The starting design is an 81-residue helical minibinder, aimed at ferrous iron transport protein A from Gammaproteobacteria.

The target: MPAAVSLNQLPKGAWAVVRRLAGGSELASRLAGLGLVVGARLVVLQNAGHGPMLVNVRDTRIALGRGEATKVLVEEAAP

The starting binder: SMTAKEITDEIVDRLIGRKKTPELDKIAEKLAKKSFDYASTKLKKKKSKGKKKEELQKELDKLYKEMANIFDELMKELKKN

The binder rests on its first two helices. Helix 1 crosses the target's strands, where binder Val12 packs against target Leu54 and Arg61, and binder Asp13 forms a salt bridge with that arginine. Helix 2 runs past target Pro52 and Ala63 to a target helix, where binder Phe36 sits among Leu27, Arg30, Leu31 and Leu34, and binder Ala39 meets Gly33 and Leu34.

All structures and binding effects here are computed predictions, with nothing measured. Each mutant makes a few swaps in the best binder so far, which we'll call the template.

## Mutant 1: Ser35 and Ala39

If we can only afford mutants that improve binding, do serine 35 to glutamine and alanine 39 to tyrosine qualify? They don't; predicted binding falls sharply, and the mutant finds no reliable pose. Ser35 only grazes the target, but Ala39 lies against target Gly33 and Leu34. A glycine lets a neighbouring helix come very close, so there may be no room for a ring.

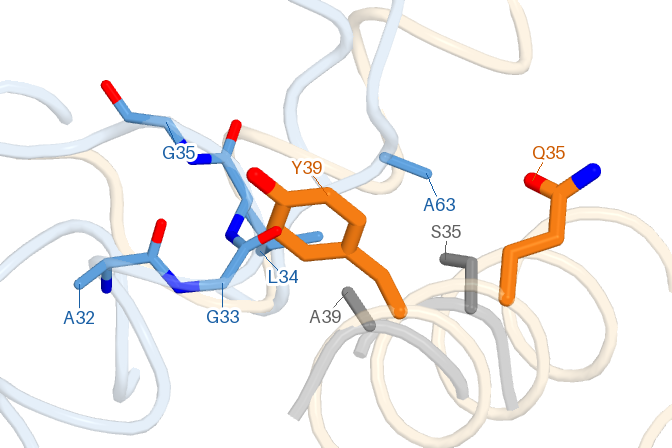
Alanine 39 to tyrosine and serine 35 to glutamine, overlaid on the template's pose near target Gly33, Leu34 and Ala63, with old side chains gray, new ones orange and target residues blue. In every panel, a dashed line is a polar contact in that particular model; the text goes by what most predictions agree on, which may be fewer bonds.

## Mutant 2: Glu29 and Ser35

Would glutamate 29 to proline with serine 35 to asparagine disrupt binding? Yes, severely, according to the prediction, which gives no trustworthy complex. Glu29 packs against target Pro52 from within helix 2. Proline lacks the backbone NH that a helix needs, so it could distort this whole side of the interface.

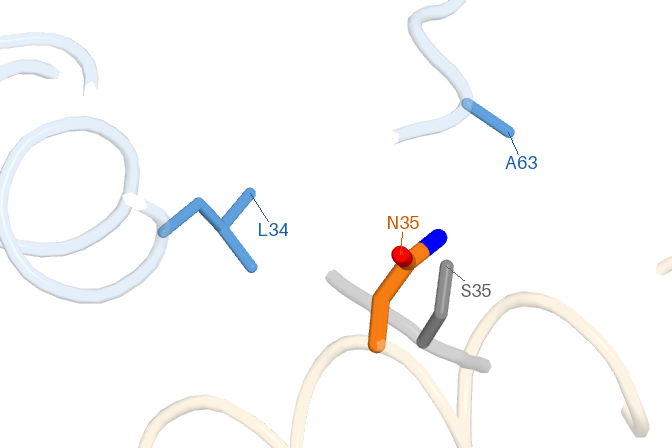
Serine 35 to asparagine, beside target Leu34 and Ala63.

## Mutant 3: Val12 and Ser40

Which binds more strongly, the template or a mutant with valine 12 to tyrosine and serine 40 to tryptophan? The template, by a wide computed margin; the mutant's placement is uncertain. Val12 rests on target Leu54 and Arg61, and Ser40 on target Arg30. Either large aromatic replacement might prop the surfaces apart.

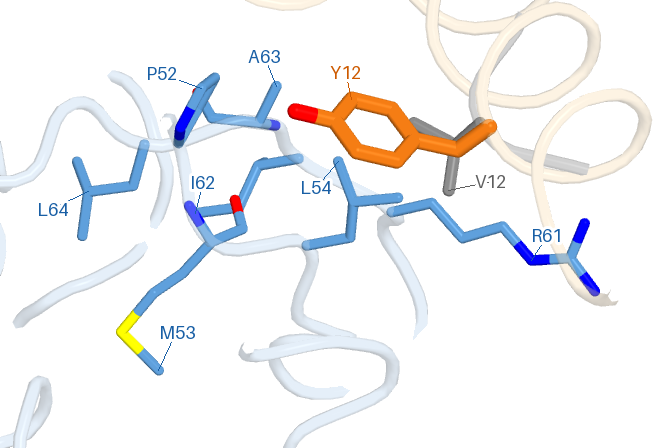
Valine 12 to tyrosine, overlaid on the template's pose near target Leu54, Arg61 and Ile62.

## Mutant 4: Thr8 and Asp9

What do threonine 8 to serine and aspartate 9 to asparagine do to affinity? Predicted affinity rises greatly, and this mutant becomes the template.

Thr8 only brushed the target, whereas Ser8 hydrogen bonds to the backbone of target Arg61. Asp9 simply packed on that arginine; Asn9 keeps the packing and hydrogen bonds to the backbone of target Asp59 and Arg61. Binder Val12 now also reaches target Ile62. Small, neutral polar groups seem to suit this exposed backbone, and removing a negative charge near target Asp59 may help, though the two swaps share the credit.

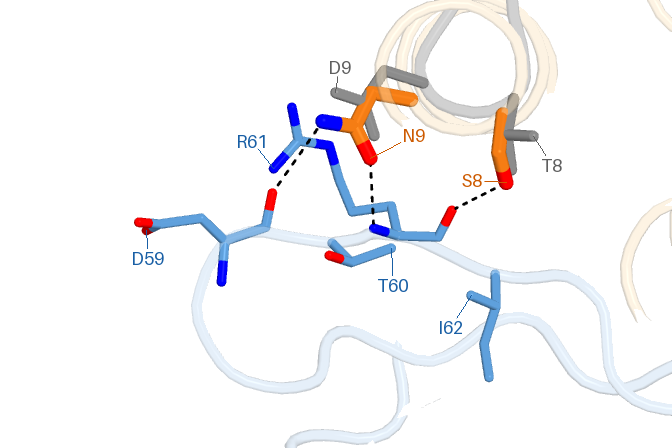
Threonine 8 to serine and aspartate 9 to asparagine, beside target Asp59, Thr60, Arg61 and Ile62.

## Mutant 5: Val12 and Leu15

Do valine 12 to asparagine and leucine 15 to methionine earn a place on a tight budget? No; modelled binding drops steeply and the pose becomes unreliable. Both original residues pack on target Leu54. Asparagine would put a polar amide in that greasy patch, a plausible cost, though the methionine may contribute.

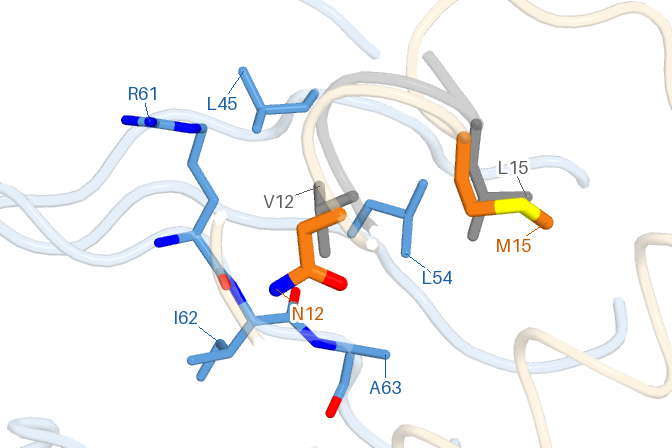
Valine 12 to asparagine and leucine 15 to methionine, overlaid on the template's pose near target Leu45, Leu54 and Ile62.

## Mutant 6: Asp13 and Ala28

Does binding suffer with aspartate 13 to phenylalanine and alanine 28 to leucine? Yes, it is predicted to suffer badly, with no convincing docked structure. Phenylalanine cannot replace Asp13's salt bridge to target Arg61, and leucine needs more space than Ala28 takes against target Pro52. Either could be responsible.

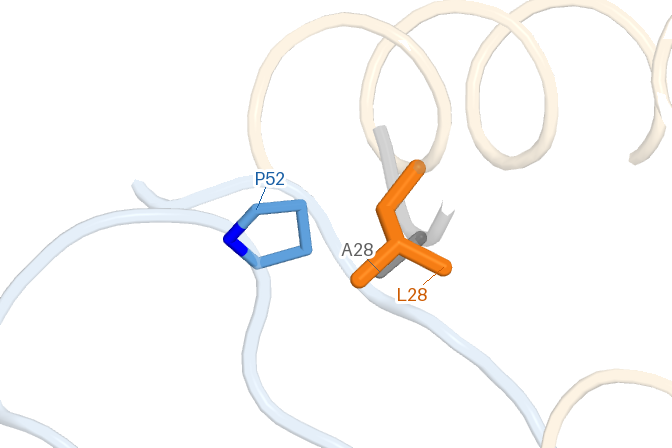
Alanine 28 to leucine, next to target Pro52.

## Mutant 7: Ile16, Ala32 and Leu43

How does a mutant with isoleucine 16 to threonine, alanine 32 to valine and leucine 43 to phenylalanine rank against the template? The template is expected to bind far more strongly, and the mutant has no settled pose. Threonine offers less nonpolar surface than Ile16 does to target Leu45. Valine may crowd the spot where binder Ala32 meets target Ala63 and Leu64. Leu43 hardly contacts the target, making it a less obvious suspect.

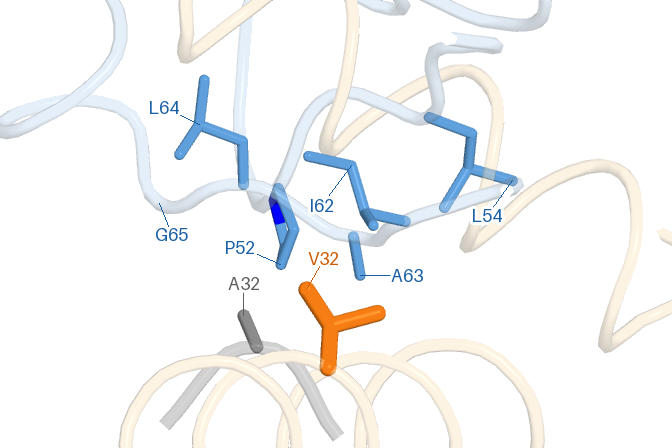
Alanine 32 to valine, overlaid on the template's pose near target Pro52, Ala63 and Leu64.

## Mutant 8: Lys5 and Asn9

How does affinity respond to lysine 5 to asparagine and asparagine 9 to threonine? The prediction shows no discernible effect, so the template stays. Asn5 keeps Lys5's contact with target Thr60 but not Asp59. Thr9 also lets go of target Asp59, while still packing on Arg61 and bonding to its backbone. The Asp59 contacts look dispensable.

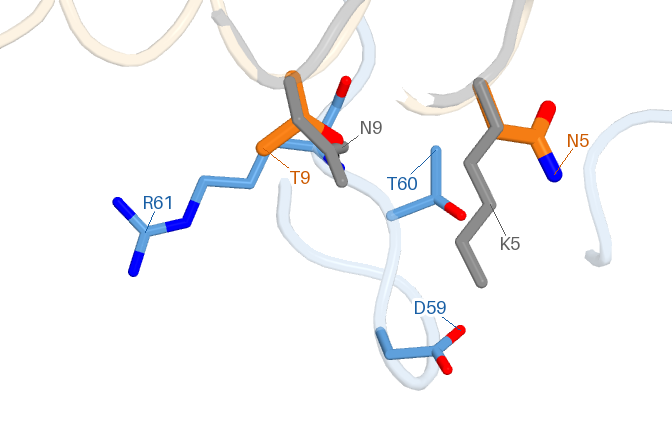
Lysine 5 to asparagine and asparagine 9 to threonine, beside target Asp59, Thr60 and Arg61.

## Mutant 9: Val12 and Lys33

Are valine 12 to isoleucine and lysine 33 to glutamate worth paying for? They aren't; computed binding is far weaker, and no pose is convincing. Isoleucine adds just one carbon against target Leu54, Arg61 and Ile62, which hints at a tight fit. Lys33 has no lasting target contact, but reversing its charge could still matter.

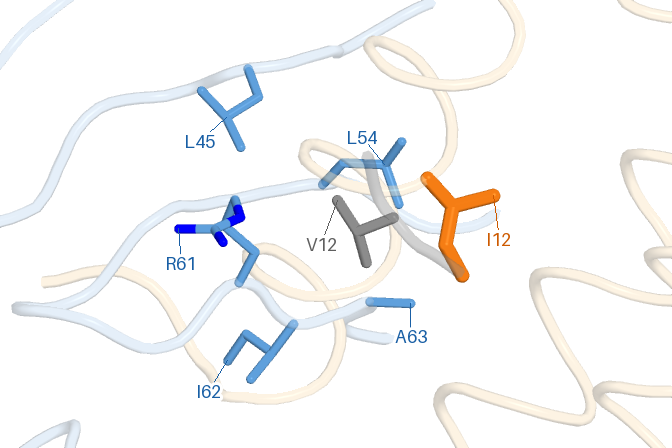
Valine 12 to isoleucine, overlaid on the template's pose near target Leu54, Arg61 and Ile62.

## Mutant 10: Lys5 and Leu43

Would lysine 5 to glutamine and leucine 43 to valine disturb binding? No, predicted binding looks undisturbed, and we keep the template. Gln5 trades Lys5's packing on target Asp59 for a hydrogen bond to Thr60. Val43, like the leucine, only skims target Ser29. Both positions appear to have some freedom.

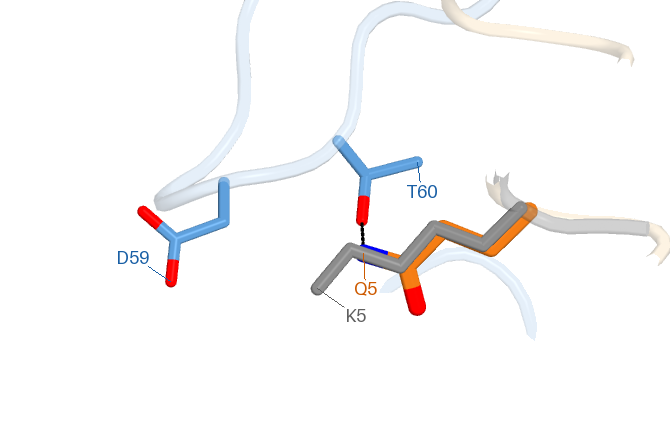
Lysine 5 to glutamine, beside target Asp59 and Thr60.

## Mutant 11: Asn9, Leu43 and Lys47

Which comes out ahead, the template or a mutant with asparagine 9 to glutamate, leucine 43 to tyrosine and lysine 47 to tyrosine? The template is predicted to be much stronger. Glu9 gains a salt bridge to target Arg61 and loses the bond to Asp59, although Thr9 lost that too without apparent harm. Restoring negative charge near target Asp59 may be the difference. Neither tyrosine adds a firm contact, and binder Ala39 slips off target Gly33, so the blame may be shared.

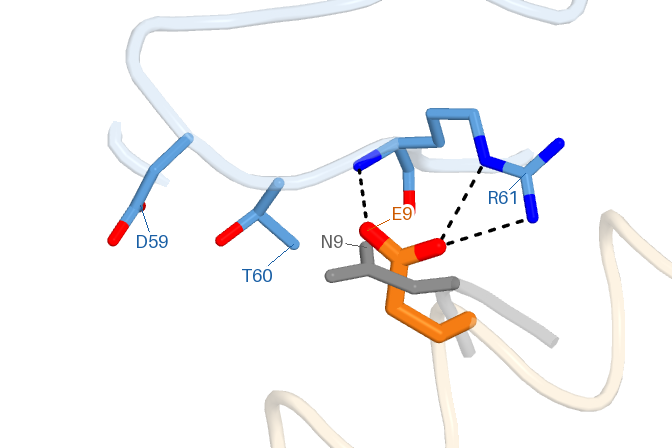
Asparagine 9 to glutamate, beside target Asp59, Thr60 and Arg61.

## Mutant 12: Val12, Asp13 and Lys20

What happens to affinity with valine 12 to phenylalanine, aspartate 13 to tryptophan and lysine 20 to arginine? Modelled affinity decreases a great deal. Phe12 extends to target Leu45, and Arg20 hydrogen bonds to target Gln46 and the Pro52 backbone. But Trp13 gives up the salt bridge to target Arg61, binder Ser8 shifts its bonding from Arg61 to Ala63, and binder Ile16 leaves target Leu45. The big rings seem to push helix 1 out of position.

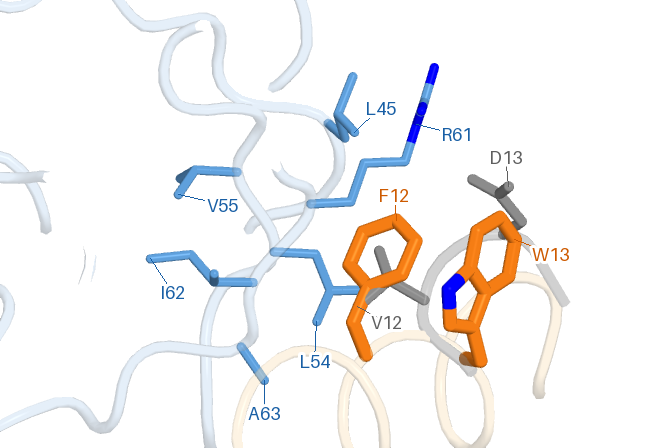
Valine 12 to phenylalanine and aspartate 13 to tryptophan, near target Leu45, Leu54, Arg61 and Ile62.

## Mutant 13: Ser8 and Ala39

With room only for improvements, do serine 8 to aspartate and alanine 39 to aspartate make the cut? They don't; expected binding plunges, leaving no dependable pose. Aspartate lacks the hydroxyl that Ser8 can offer the target Arg61 backbone. At position 39 it presses a larger, charged group against target Gly33 and Leu34, which offer nothing to neutralize it.

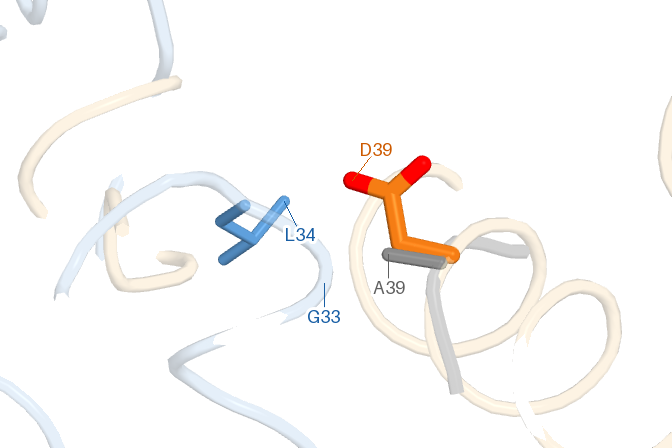
Alanine 39 to aspartate, overlaid on the template's pose near target Gly33 and Leu34.

## Mutant 14: Lys19, Lys20 and Phe36

Would lysine 19 to glutamate, lysine 20 to methionine and phenylalanine 36 to leucine disrupt binding? No, they enhance predicted binding, and all three carry forward into a new template.

Leu36 keeps the phenylalanine's contacts with target Arg30, Leu31, Leu34 and Glu68, perhaps fitting more comfortably. Position 19 stays clear of the target, and Met20 only grazes target Gln46 and His50, where Lys20 packed on Ala48 and His50. The backbone of binder Leu15 gains a hydrogen bond to target Gln46, so the neighbouring loop may sit better. No single swap can claim the gain.

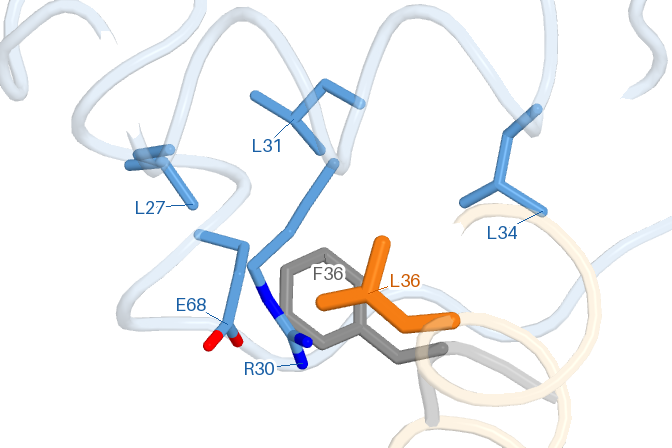
Phenylalanine 36 to leucine, among target Leu27, Arg30, Leu31, Leu34 and Glu68.

## Mutant 15: Val12 and Leu36

Does the template or a mutant with valine 12 to lysine and leucine 36 to tyrosine bind more strongly? The prediction heavily favors the template and cannot place the mutant with confidence. Lysine brings length and positive charge to the patch formed by target Leu54, Ile62 and the already positive Arg61. Tyrosine adds bulk and a hydroxyl near target Leu31 and Leu34. Both swaps could spoil largely nonpolar packing.

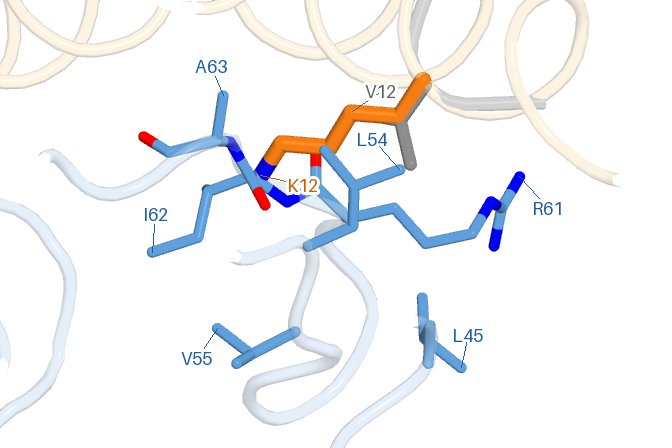
Valine 12 to lysine, overlaid on the template's pose near target Leu54, Arg61 and Ile62.

## Mutant 16: Lys44 and Asn69

What is the effect on affinity of lysine 44 to glutamate and asparagine 69 to aspartate? Computed affinity is essentially unchanged, and the template stands. Neither position holds a contact with the target before or after, which probably explains why the extra negative charge goes unnoticed.

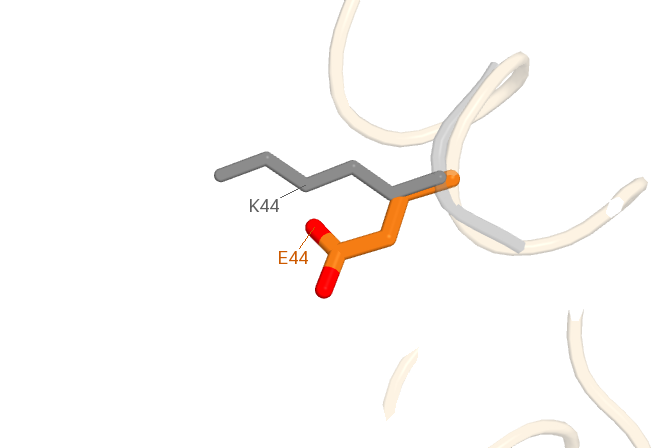
Lysine 44 to glutamate, with no target residue near enough to draw.

## Mutant 17: Leu15 and Ala39

If only gains are worth buying, do leucine 15 to isoleucine and alanine 39 to leucine qualify? They don't; predicted binding goes far down. Ile15 packs on target Leu54 but loses the backbone bond to Gln46. Leu39 keeps target Leu34 and loses Gly33. Some contacts appear elsewhere, but binder Leu31, Ala32 and Leu36 part from target Ala63, Leu64 and Leu34, respectively. The larger residue at 39 may be levering helix 2 away.

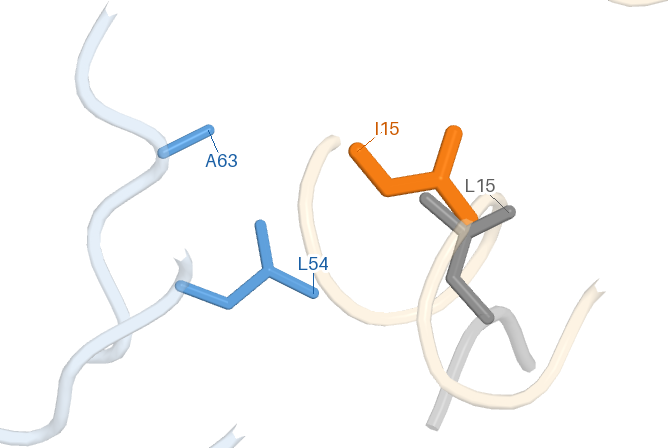
Leucine 15 to isoleucine, near target Leu54 and Ala63.

## Mutant 18: Ala28, Leu31 and Leu36

Is binding disrupted by alanine 28 to glutamate, leucine 31 to lysine and leucine 36 to phenylalanine? Yes, heavily in the prediction, and no clear pose emerges. Phe36 docked well in earlier templates, so suspicion falls on the other swaps. They put charges where binder Ala28 and Leu31 cover the nonpolar target residues Pro52 and Ala63.

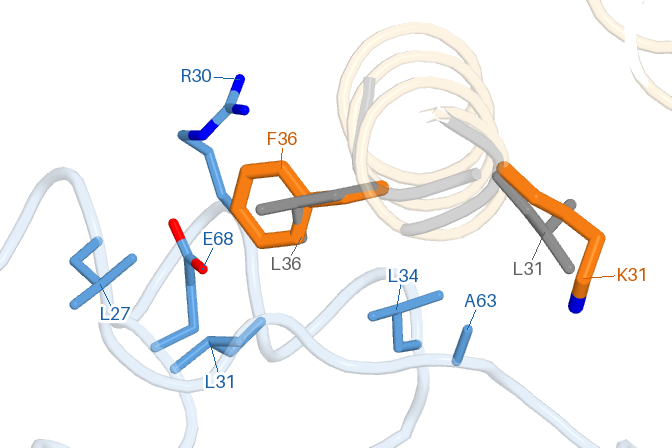
Leucine 36 to phenylalanine and leucine 31 to lysine, overlaid on the template's pose near target Arg30, Leu31, Leu34 and Ala63.

## Mutant 19: Arg18 and Ser35

Which is stronger, the template or a mutant with arginine 18 to glutamine and serine 35 to asparagine? Neither; their predicted binding looks equivalent, so the template remains. Position 18 still brushes target Gln46, and position 35 stays in light contact near target Leu34. Binder Asn9 loses its bond to target Asp59 at no evident cost. Asn35 being tolerated here points to the proline as the likelier problem in mutant 2.

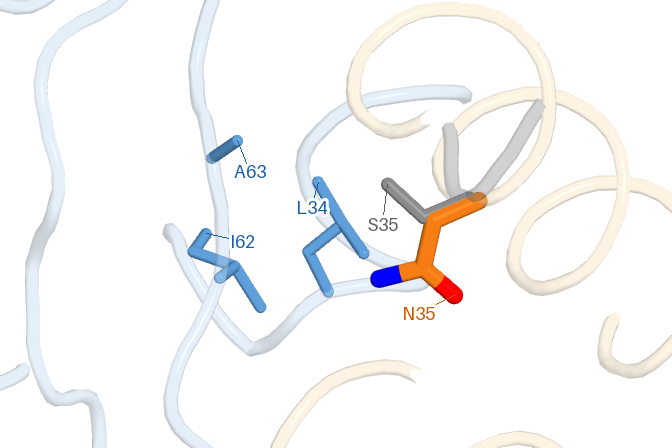
Serine 35 to asparagine, beside target Leu34, Ile62 and Ala63.

## What this target wants

The best design overall is mutant 14, which carries Ser8, Asn9, Glu19, Met20 and Leu36. It is predicted to bind far better than the start, with a confidently modelled interface.

Its sequence: SMTAKEISNEIVDRLIGREMTPELDKIAEKLAKKSLDYASTKLKKKKSKGKKKEELQKELDKLYKEMANIFDELMKELKKN

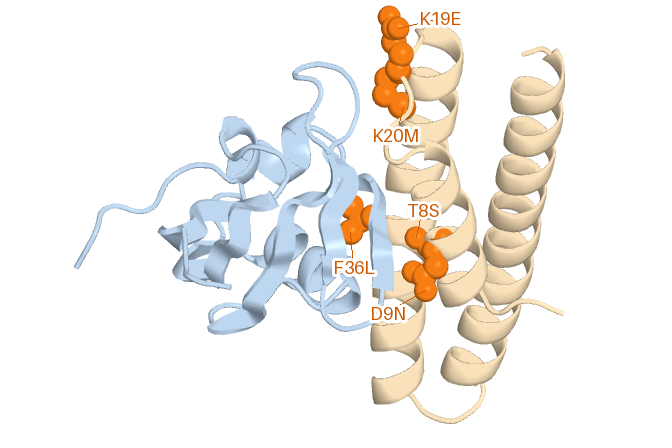
The whole final complex, with the target pale blue, the binder pale orange and side chains that differ from the start shown as orange spheres.

On helix 1, the predictions favor small, neutral hydrogen bonders at positions 8 and 9, facing the backbone of target Arg61, with Asp13 pairing with its side chain. They favor valine at 12, against target Leu54 and Ile62: every mutant that changed it fared far worse, though always alongside other swaps. Just beyond, the binder backbone at 15 and 17 bonds to target Gln46, and Ile16 covers target Leu45.

On helix 2, they favor compact nonpolar side chains. Alanines at 28, 32 and 39 lie close against target Pro52, Ala63 and Gly33, respectively, while binder Leu31 covers target Ala63. Leu36 sits against the target's helix, with binder Asp37 forming a salt bridge to target Arg30 next door. Binder positions 5, 18, 35, 43, 44 and 69 accept at least some changes with little predicted effect.

The predictions argue against extra bulk at the close-packed positions, charges on the nonpolar patches, acidic residues at 8 or 9, and proline within helix 2. Here a snug fit appears to count for more than a bigger side chain.